Client: Here is my target, Cys-tRNA(Pro)/Cys-tRNA(Cys) deacylase from Cyanophyceae: MKTNAVRVLDNLGIAYELREYEVDPDNLAAESVAEKIGLPPEQVFKTLVARGDRNGICLAVIGGNMQLDLKALAKLSGDRKIETVPLKEVQPLTGYIRGGVTALACKKDYPVYVDELIELFDVISISAGMRGLQILLAPSDYLRAVKGKIGAIAQDK

My starting design is this 63-residue minibinder: MRDDERIIKIAERIIRFAAKKGQEDLVEELMDLLSRFLAGDISYEEMREELRKVYRQFEKSQR

Predicted structure:
Amino acid sequence: MKTNAVRVLDNLGIAYELREYEVDPDNLAAESVAEKIGLPPEQVFKTLVARGDRNGICLAVIGGNMQLDLKALAKLSGDRKIETVPLKEVQPLTGYIRGGVTALACKKDYPVYVDELIELFDVISISAGMRGLQILLAPSDYLRAVKGKIGAIAQDK
Amino acid sequence: MRDDERIIKIAERIIRFAAKKGQEDLVEELMDLLSRFLAGDISYEEMREELRKVYRQFEKSQR
Repeated sequence: MKTNAVRVLDNLGIAYELREYEVDPDNLAAESVAEKIGLPPEQVFKTLVARGDRNGICLAVIGGNMQLDLKALAKLSGDRKIETVPLKEVQPLTGYIRGGVTALACKKDYPVYVDELIELFDVISISAGMRGLQILLAPSDYLRAVKGKIGAIAQDK
Repeated sequence: MRDDERIIKIAERIIRFAAKKGQEDLVEELMDLLSRFLAGDISYEEMREELRKVYRQFEKSQR
């Protein structure tokens, strides 16, 4: 199935694999997705929507096993203060629903910040922009596709 | 940032994660790995592969 996110990768000539999984509507956590697609949770990256007080909306991409370090993100983005956006704002801001948020093909061209642990892996998994579908691709290709800026923005749970 | 500098920074972050969780065996393994990399005893790609293995062990211990 070709989502808008997958079309971005096709247009860039990026190699990828798609993996489908059965959605559990009561458990959308990246760790659950990782189990269902047969990957370690640290290899599945989740996209969070954040708002900075100076620069507005940005996207933060971190390992599914981690939580966002808001202070580190604010430093990287050049904001004094950053917060994740309320769930009700996610779809209007990105065009994606919870469990299907991806930095590829968002409604607007938001800055993307990516945790540096992504570089440990030869292949990572990210949402294809819908629940039940993941994209597997090389981190370097992903960073190029989203124009990601790398930093230490994740912390242990 | 240079590849060597980045992989050292990543190793140091994983050490801090393991130390915070009291995983002393993993901290010792990571310190040894970092020392061997800094001494030039292992290549960048060997370091990256070994770090991935240790990070996997760290994550397994969280379950």

Where do they meet?

Consultant: The target offers a nonpolar patch of L117, L120 and F121, bordered by acidic D115, E116, E119 and D122. The site extends to its P40, E42, N65, M66 and D156. The binder covers this surface with helices 1 and 3. All structures and effects on binding here are computed, and it would take experiments to confirm them.

Client: With the starting design as the current lead, what about R to Y at position 6, I to R at position 10 and R to L at position 13?

Consultant: In helix 1, R6 pairs with target E119, I10 rests on target E116 and L120, and R13 forms salt bridges with target D115 and E116. Predicted affinity decreases sharply. No reliable binding pose emerges, so the new contacts are unknown. Removing charges that complement the acidic border is a plausible cause.

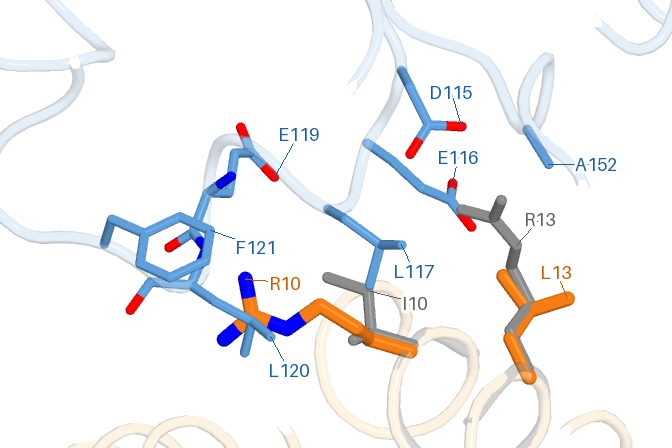
R to L at position 13 and I to R at position 10, overlaid on the earlier pose near target D115, E116 and L120, with old side chains gray, new ones orange and target residues blue. In every panel, a dashed line is a polar contact in that particular model; a bond that most other predictions lack is treated as absent in the text.

Client: What does R to F at position 52 do?

Consultant: R52, in helix 3, hydrogen-bonds to the target's L120 backbone, touches its F121 and pairs with its D122. The design ranks far worse. Phenylalanine lies against target Q43, L120 and F121 but cannot make those polar bonds. Their loss may matter, as may fitting a rigid ring here.

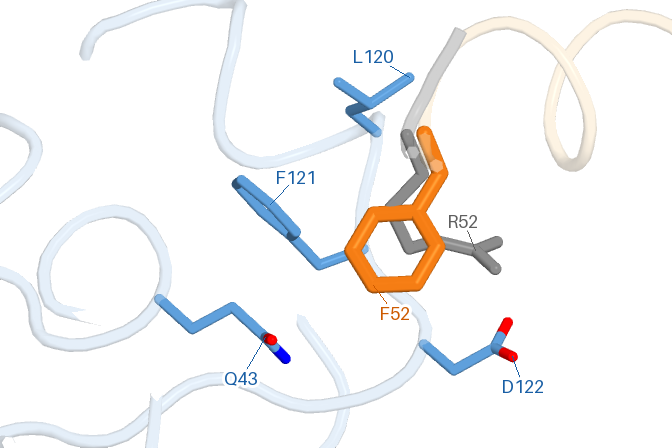
R to F at position 52, beside target Q43, L120, F121 and D122.

Client: And K to V at position 9, I to V at position 14 and R to T at position 56?

Consultant: K9 pairs with target E116, I14 touches target L117, and R56 meets target P40 and E42. The calculation strongly disfavors this combination. The valines only graze their partners, while threonine contacts target P40 and F121 without the E42 salt bridge. Lost charge pairing and looser packing could both contribute.

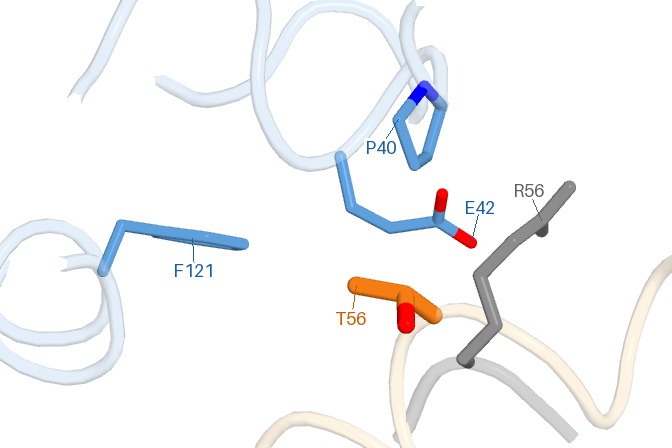
R to T at position 56, near target P40, E42 and F121.

Client: How about R to L at position 48, Y to S at position 55 and F to K at position 58?

Consultant: R48 bonds to the target's backbone and D122, Y55 covers its nonpolar patch, and F58 brushes its D156. This is expected to be a much weaker binder. Its placement is too uncertain to describe contacts, though shrinking Y55 probably removes important packing.

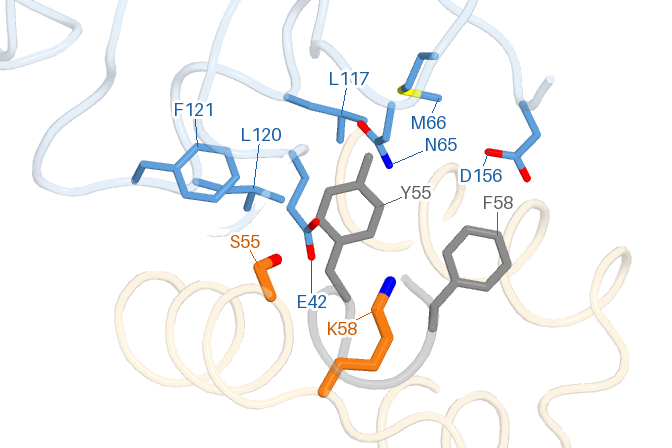
Y to S at position 55 and F to K at position 58, with target L117, L120, F121 and D156.

Client: What happens with just R to N at position 48?

Consultant: The arginine hydrogen-bonds to the backbone of target E119 and F121, lies on its L120 and pairs with its D122. Predicted affinity decreases. Asparagine bonds to the target's L120 backbone instead, and seems too short, as well as uncharged, to replace that network.

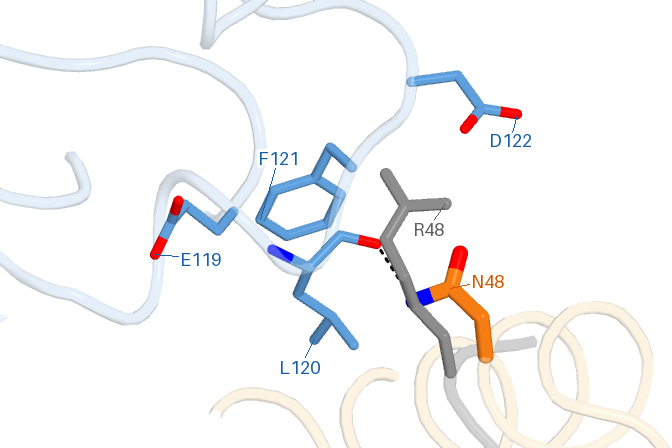
R to N at position 48, facing target E119, L120, F121 and D122.

Client: And R to M at position 48?

Consultant: The same backbone bonds and salt bridge are at stake. This design also ranks worse than the current lead. Methionine preserves packing against target L120 but none of the polar contacts, suggesting that arginine suits this spot by combining reach, charge and hydrogen bonding.

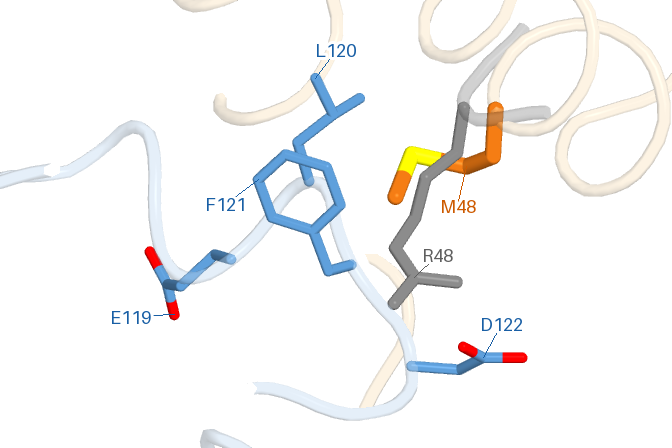
R to M at position 48, facing target E119, L120, F121 and D122.

Client: What about R to I at position 52, Y to N at position 55 and E to Y at position 59?

Consultant: R52 pairs with target D122, Y55 spans target E42, L117, L120 and F121, and E59 meets target E42 and N65. Predicted affinity decreases greatly. I52 and N55 both touch target L120, and Y59 reaches target M66. Reduced coverage of the patch is a likely cause, but the individual effects cannot be separated.

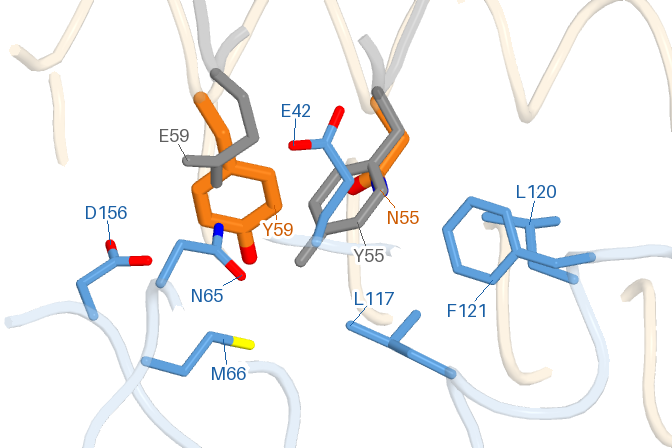
Y to N at position 55 and E to Y at position 59, around target E42, N65, M66 and L120.

Client: How does R to F at position 13 fare?

Consultant: Besides pairing with target D115 and E116, R13 lies along the target's L117 and A152 and hydrogen-bonds to its A154 backbone. The substitution is heavily disfavored by the calculation. There is no dependable pose, but a ring can supply neither the charge nor the hydrogen bond, so R13 looks like an anchor.

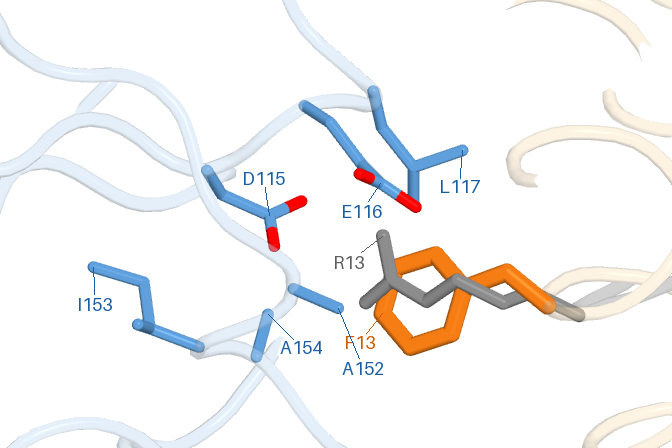
R to F at position 13, among target D115, E116, L117 and A154.

Client: And E to A at position 59?

Consultant: E59, late in helix 3, hydrogen-bonds to target N65 and sits against target E42, another acid. Predicted affinity increases, and this becomes the current lead. Alanine still touches target E42, and binder Q62 gains hydrogen bonds to target N65 and D156, although binder R56 loses its salt bridge. Relief of charge repulsion probably helps outweigh the lost bonds.

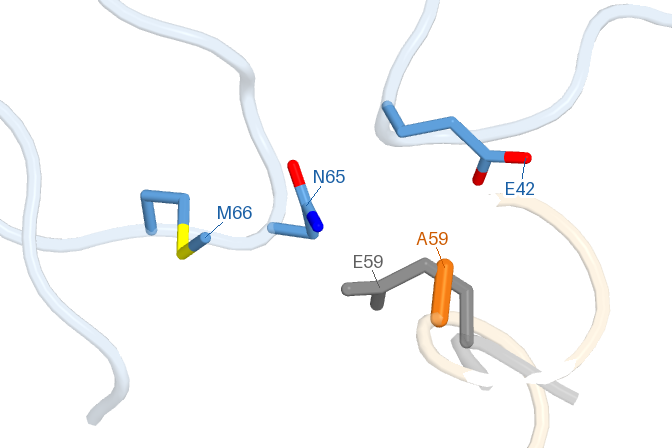
E to A at position 59, near target E42, N65 and M66.

Client: With A59 carried forward, what does Y to M at position 55 do?

Consultant: Y55 spreads across the nonpolar patch and hydrogen-bonds to target N65. The design ranks far worse. Methionine makes only glancing contact with target E42, M66, L117 and L120. Being hydrophobic is apparently insufficient without tyrosine's broad ring or its hydroxyl.

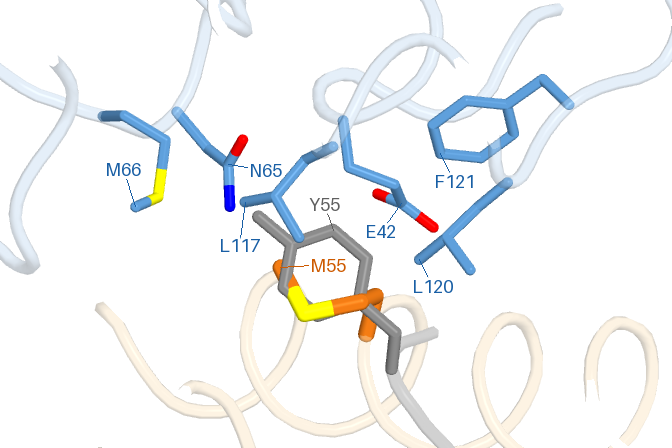
Y to M at position 55, with target N65, L117, L120 and F121.

Client: What about E to K at position 49?

Consultant: E49, in helix 3, has no consistent partner on the target. Predicted affinity is essentially unchanged. Lysine finds no partner either, which probably explains why reversing the charge matters so little. The current lead keeps E49.

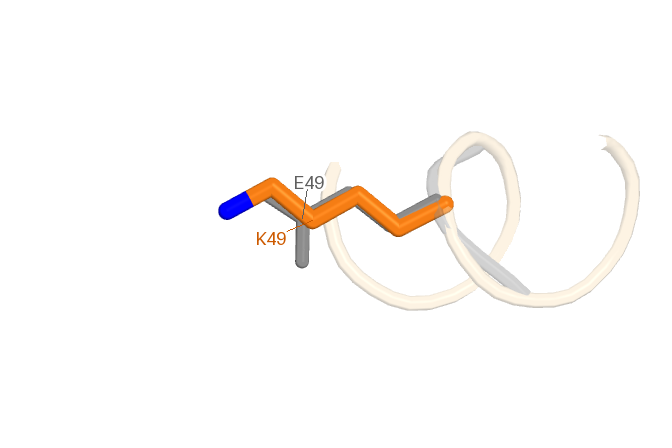
E to K at position 49, with no target residue near enough to show.

Client: And D to Y at position 3, K to V at position 9 and R to H at position 56?

Consultant: In the current lead, D3 makes no lasting contact, K9 skims target E116, and R56 skims target P40 and E42. This is expected to be a weaker binder. Y3 and V9 add no firm contacts, while H56 meets target P40 and hydrogen-bonds to target E42. Binder R52 loses its salt bridge, but the contacts do not clearly explain the result.

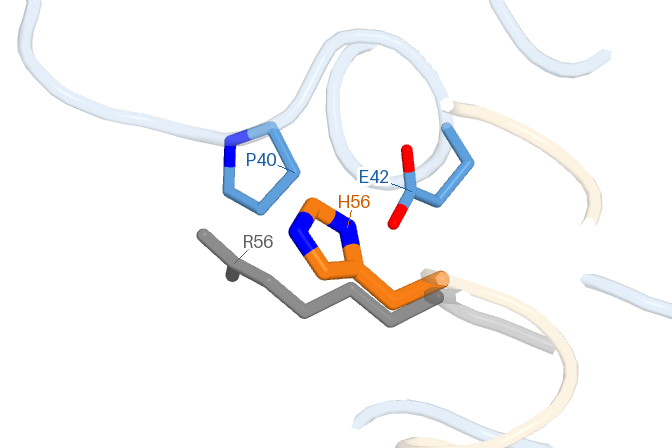
R to H at position 56, beside target P40 and E42.

Client: What about F to M at position 17, R to H at position 56 and F to Y at position 58?

Consultant: F17 rests on target M66 and Q155, R56 lightly touches target P40 and E42, and F58 lies against target D156. The calculation favors this design, making it the current lead. M17 makes only faint contact, but H56 hydrogen-bonds to target E42 and Y58 to target D156. These bonds may explain the gain, although no substitution is tested alone and H56 also appears in the preceding, disfavored design.

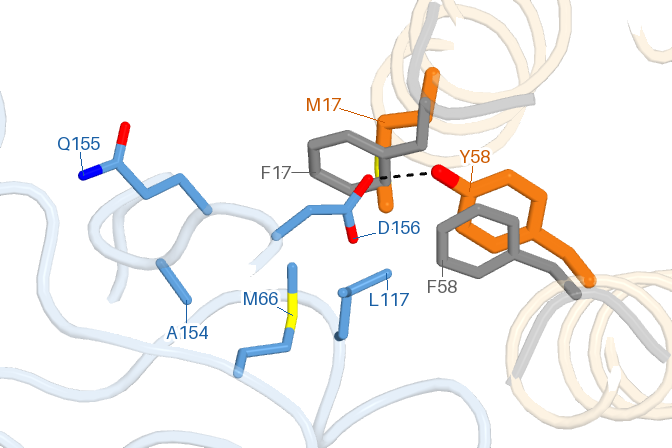
F to M at position 17 and F to Y at position 58, near target M66, Q155 and D156.

Client: Keeping those along with A59, what does S to A at position 35 do?

Consultant: S35 is in helix 2 and does not engage the target. The design ranks about the same. Alanine also stays out of the interface, the likely reason, and is not carried forward.

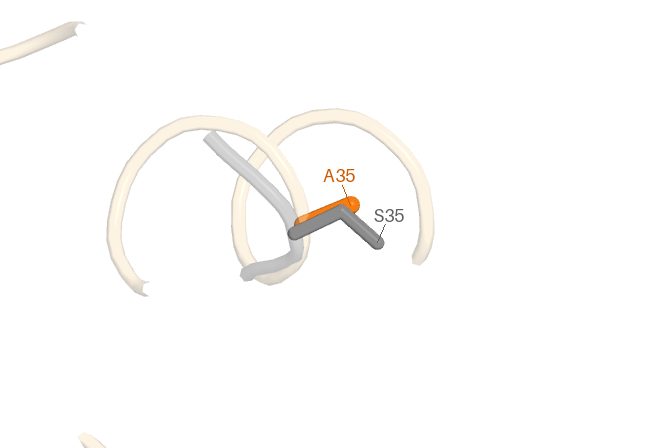
S to A at position 35, with no target residue close enough to draw.

Client: How about K to R at position 9, R to K at position 13 and R to W at position 48?

Consultant: K9 grazes target E116, while R13 and R48 bond to the target's acids and backbone. Predicted affinity decreases steeply. R9 gains a salt bridge to target E116, but K13 retains only the bond to the target's A154 backbone, and W48 only packing against its L120. A new charge pair apparently cannot make up for the original arginine networks.

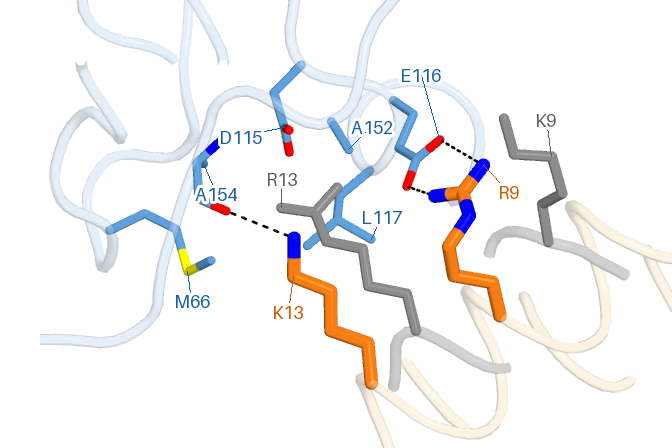
R to K at position 13 and K to R at position 9, with target D115, E116 and A154.

Client: And I to M at position 10?

Consultant: I10 sits against target E116 and L120. The substitution is disfavored by the calculation. Methionine keeps these contacts and adds target L117, but binder R6 loses packing and binder R48 loses a backbone bond. The longer, more flexible side chain may unsettle its neighbors even as it touches more of the target.

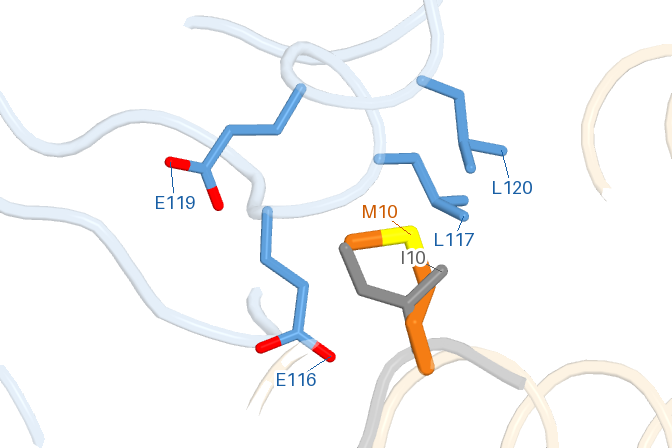
I to M at position 10, against target E116, L117 and L120.

Client: What about E to H at position 12, R to A at position 52 and K to A at position 60?

Consultant: E12 and K60 have no stable target contacts, and R52 now simply leans on target L120 and F121. Predicted affinity holds about level, so the current lead stays. A52 still touches target L120, and binder H56 gains packing, including against target F121, while binder R48 loses its salt bridge. The gains may offset the losses, and R52 appears dispensable in this setting.

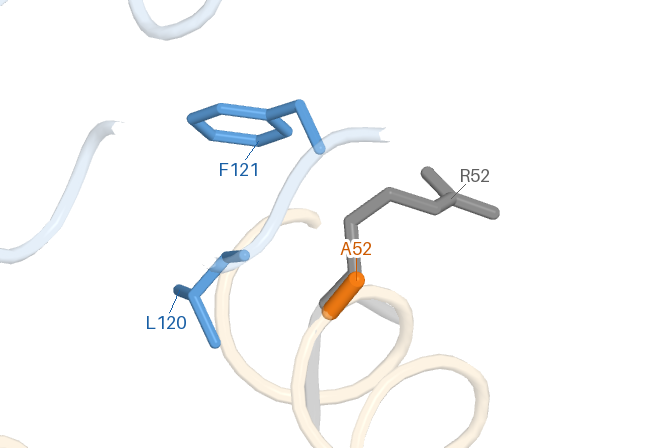
R to A at position 52, beside target L120 and F121.

Client: What does E to K at position 49 do in the current lead?

Consultant: Here E49 lies near the like-charged target D122. The ranking hardly moves, and the substitution is not kept. Lysine has no regular target contact, while binder R52 regains its bonds to target D122 and the L120 backbone. The contacts do not explain why this brings no benefit.

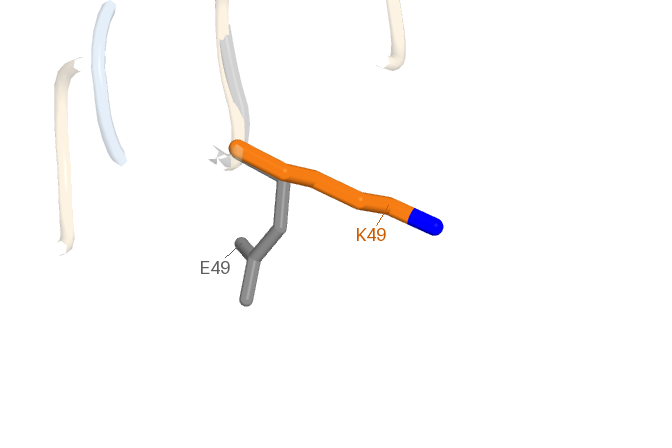
E to K at position 49, with no target residue within drawing range.

Client: Which design is best overall?

Consultant: The one combining F to M at position 17, R to H at position 56, F to Y at position 58 and E to A at position 59. It is expected to be a far stronger binder than the starting design, and its interface is predicted with confidence. Its sequence is: MRDDERIIKIAERIIRMAAKKGQEDLVEELMDLLSRFLAGDISYEEMREELRKVYHQYAKSQR

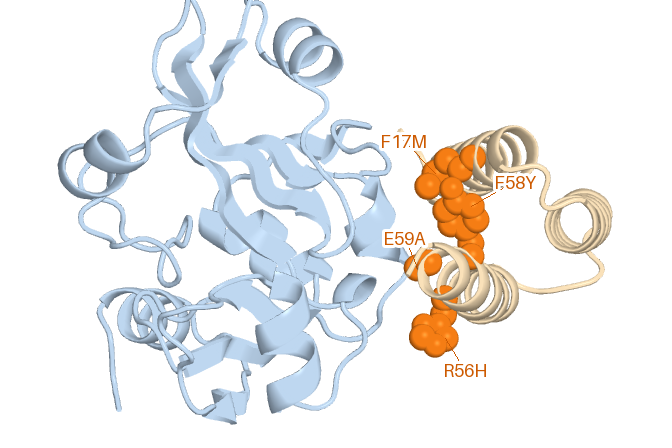
The whole final complex, with the target pale blue, the binder pale orange and side chains that differ from the start as orange spheres.

Client: So what does this target want from a binder?

Consultant: The predictions favor a nonpolar center held between arginines. On the binder, I10, I14, L51 and especially the aromatic Y55 cover the target's L117, L120 and F121. Binder R13 and R48 reach both acidic side chains and backbone on the target. Toward the edge, the calculation prefers a small neutral residue at position 59, beside target E42. It also favors hydrogen-bonding H56 and Y58, facing target E42 and D156, as a set with M17.

The predictions argue against replacing binder R13, R48 or Y55, and against methionine at position 10, phenylalanine at position 52 or glutamate at position 59. The substitutions at positions 35 and 49 are tolerated but offer no predicted gain.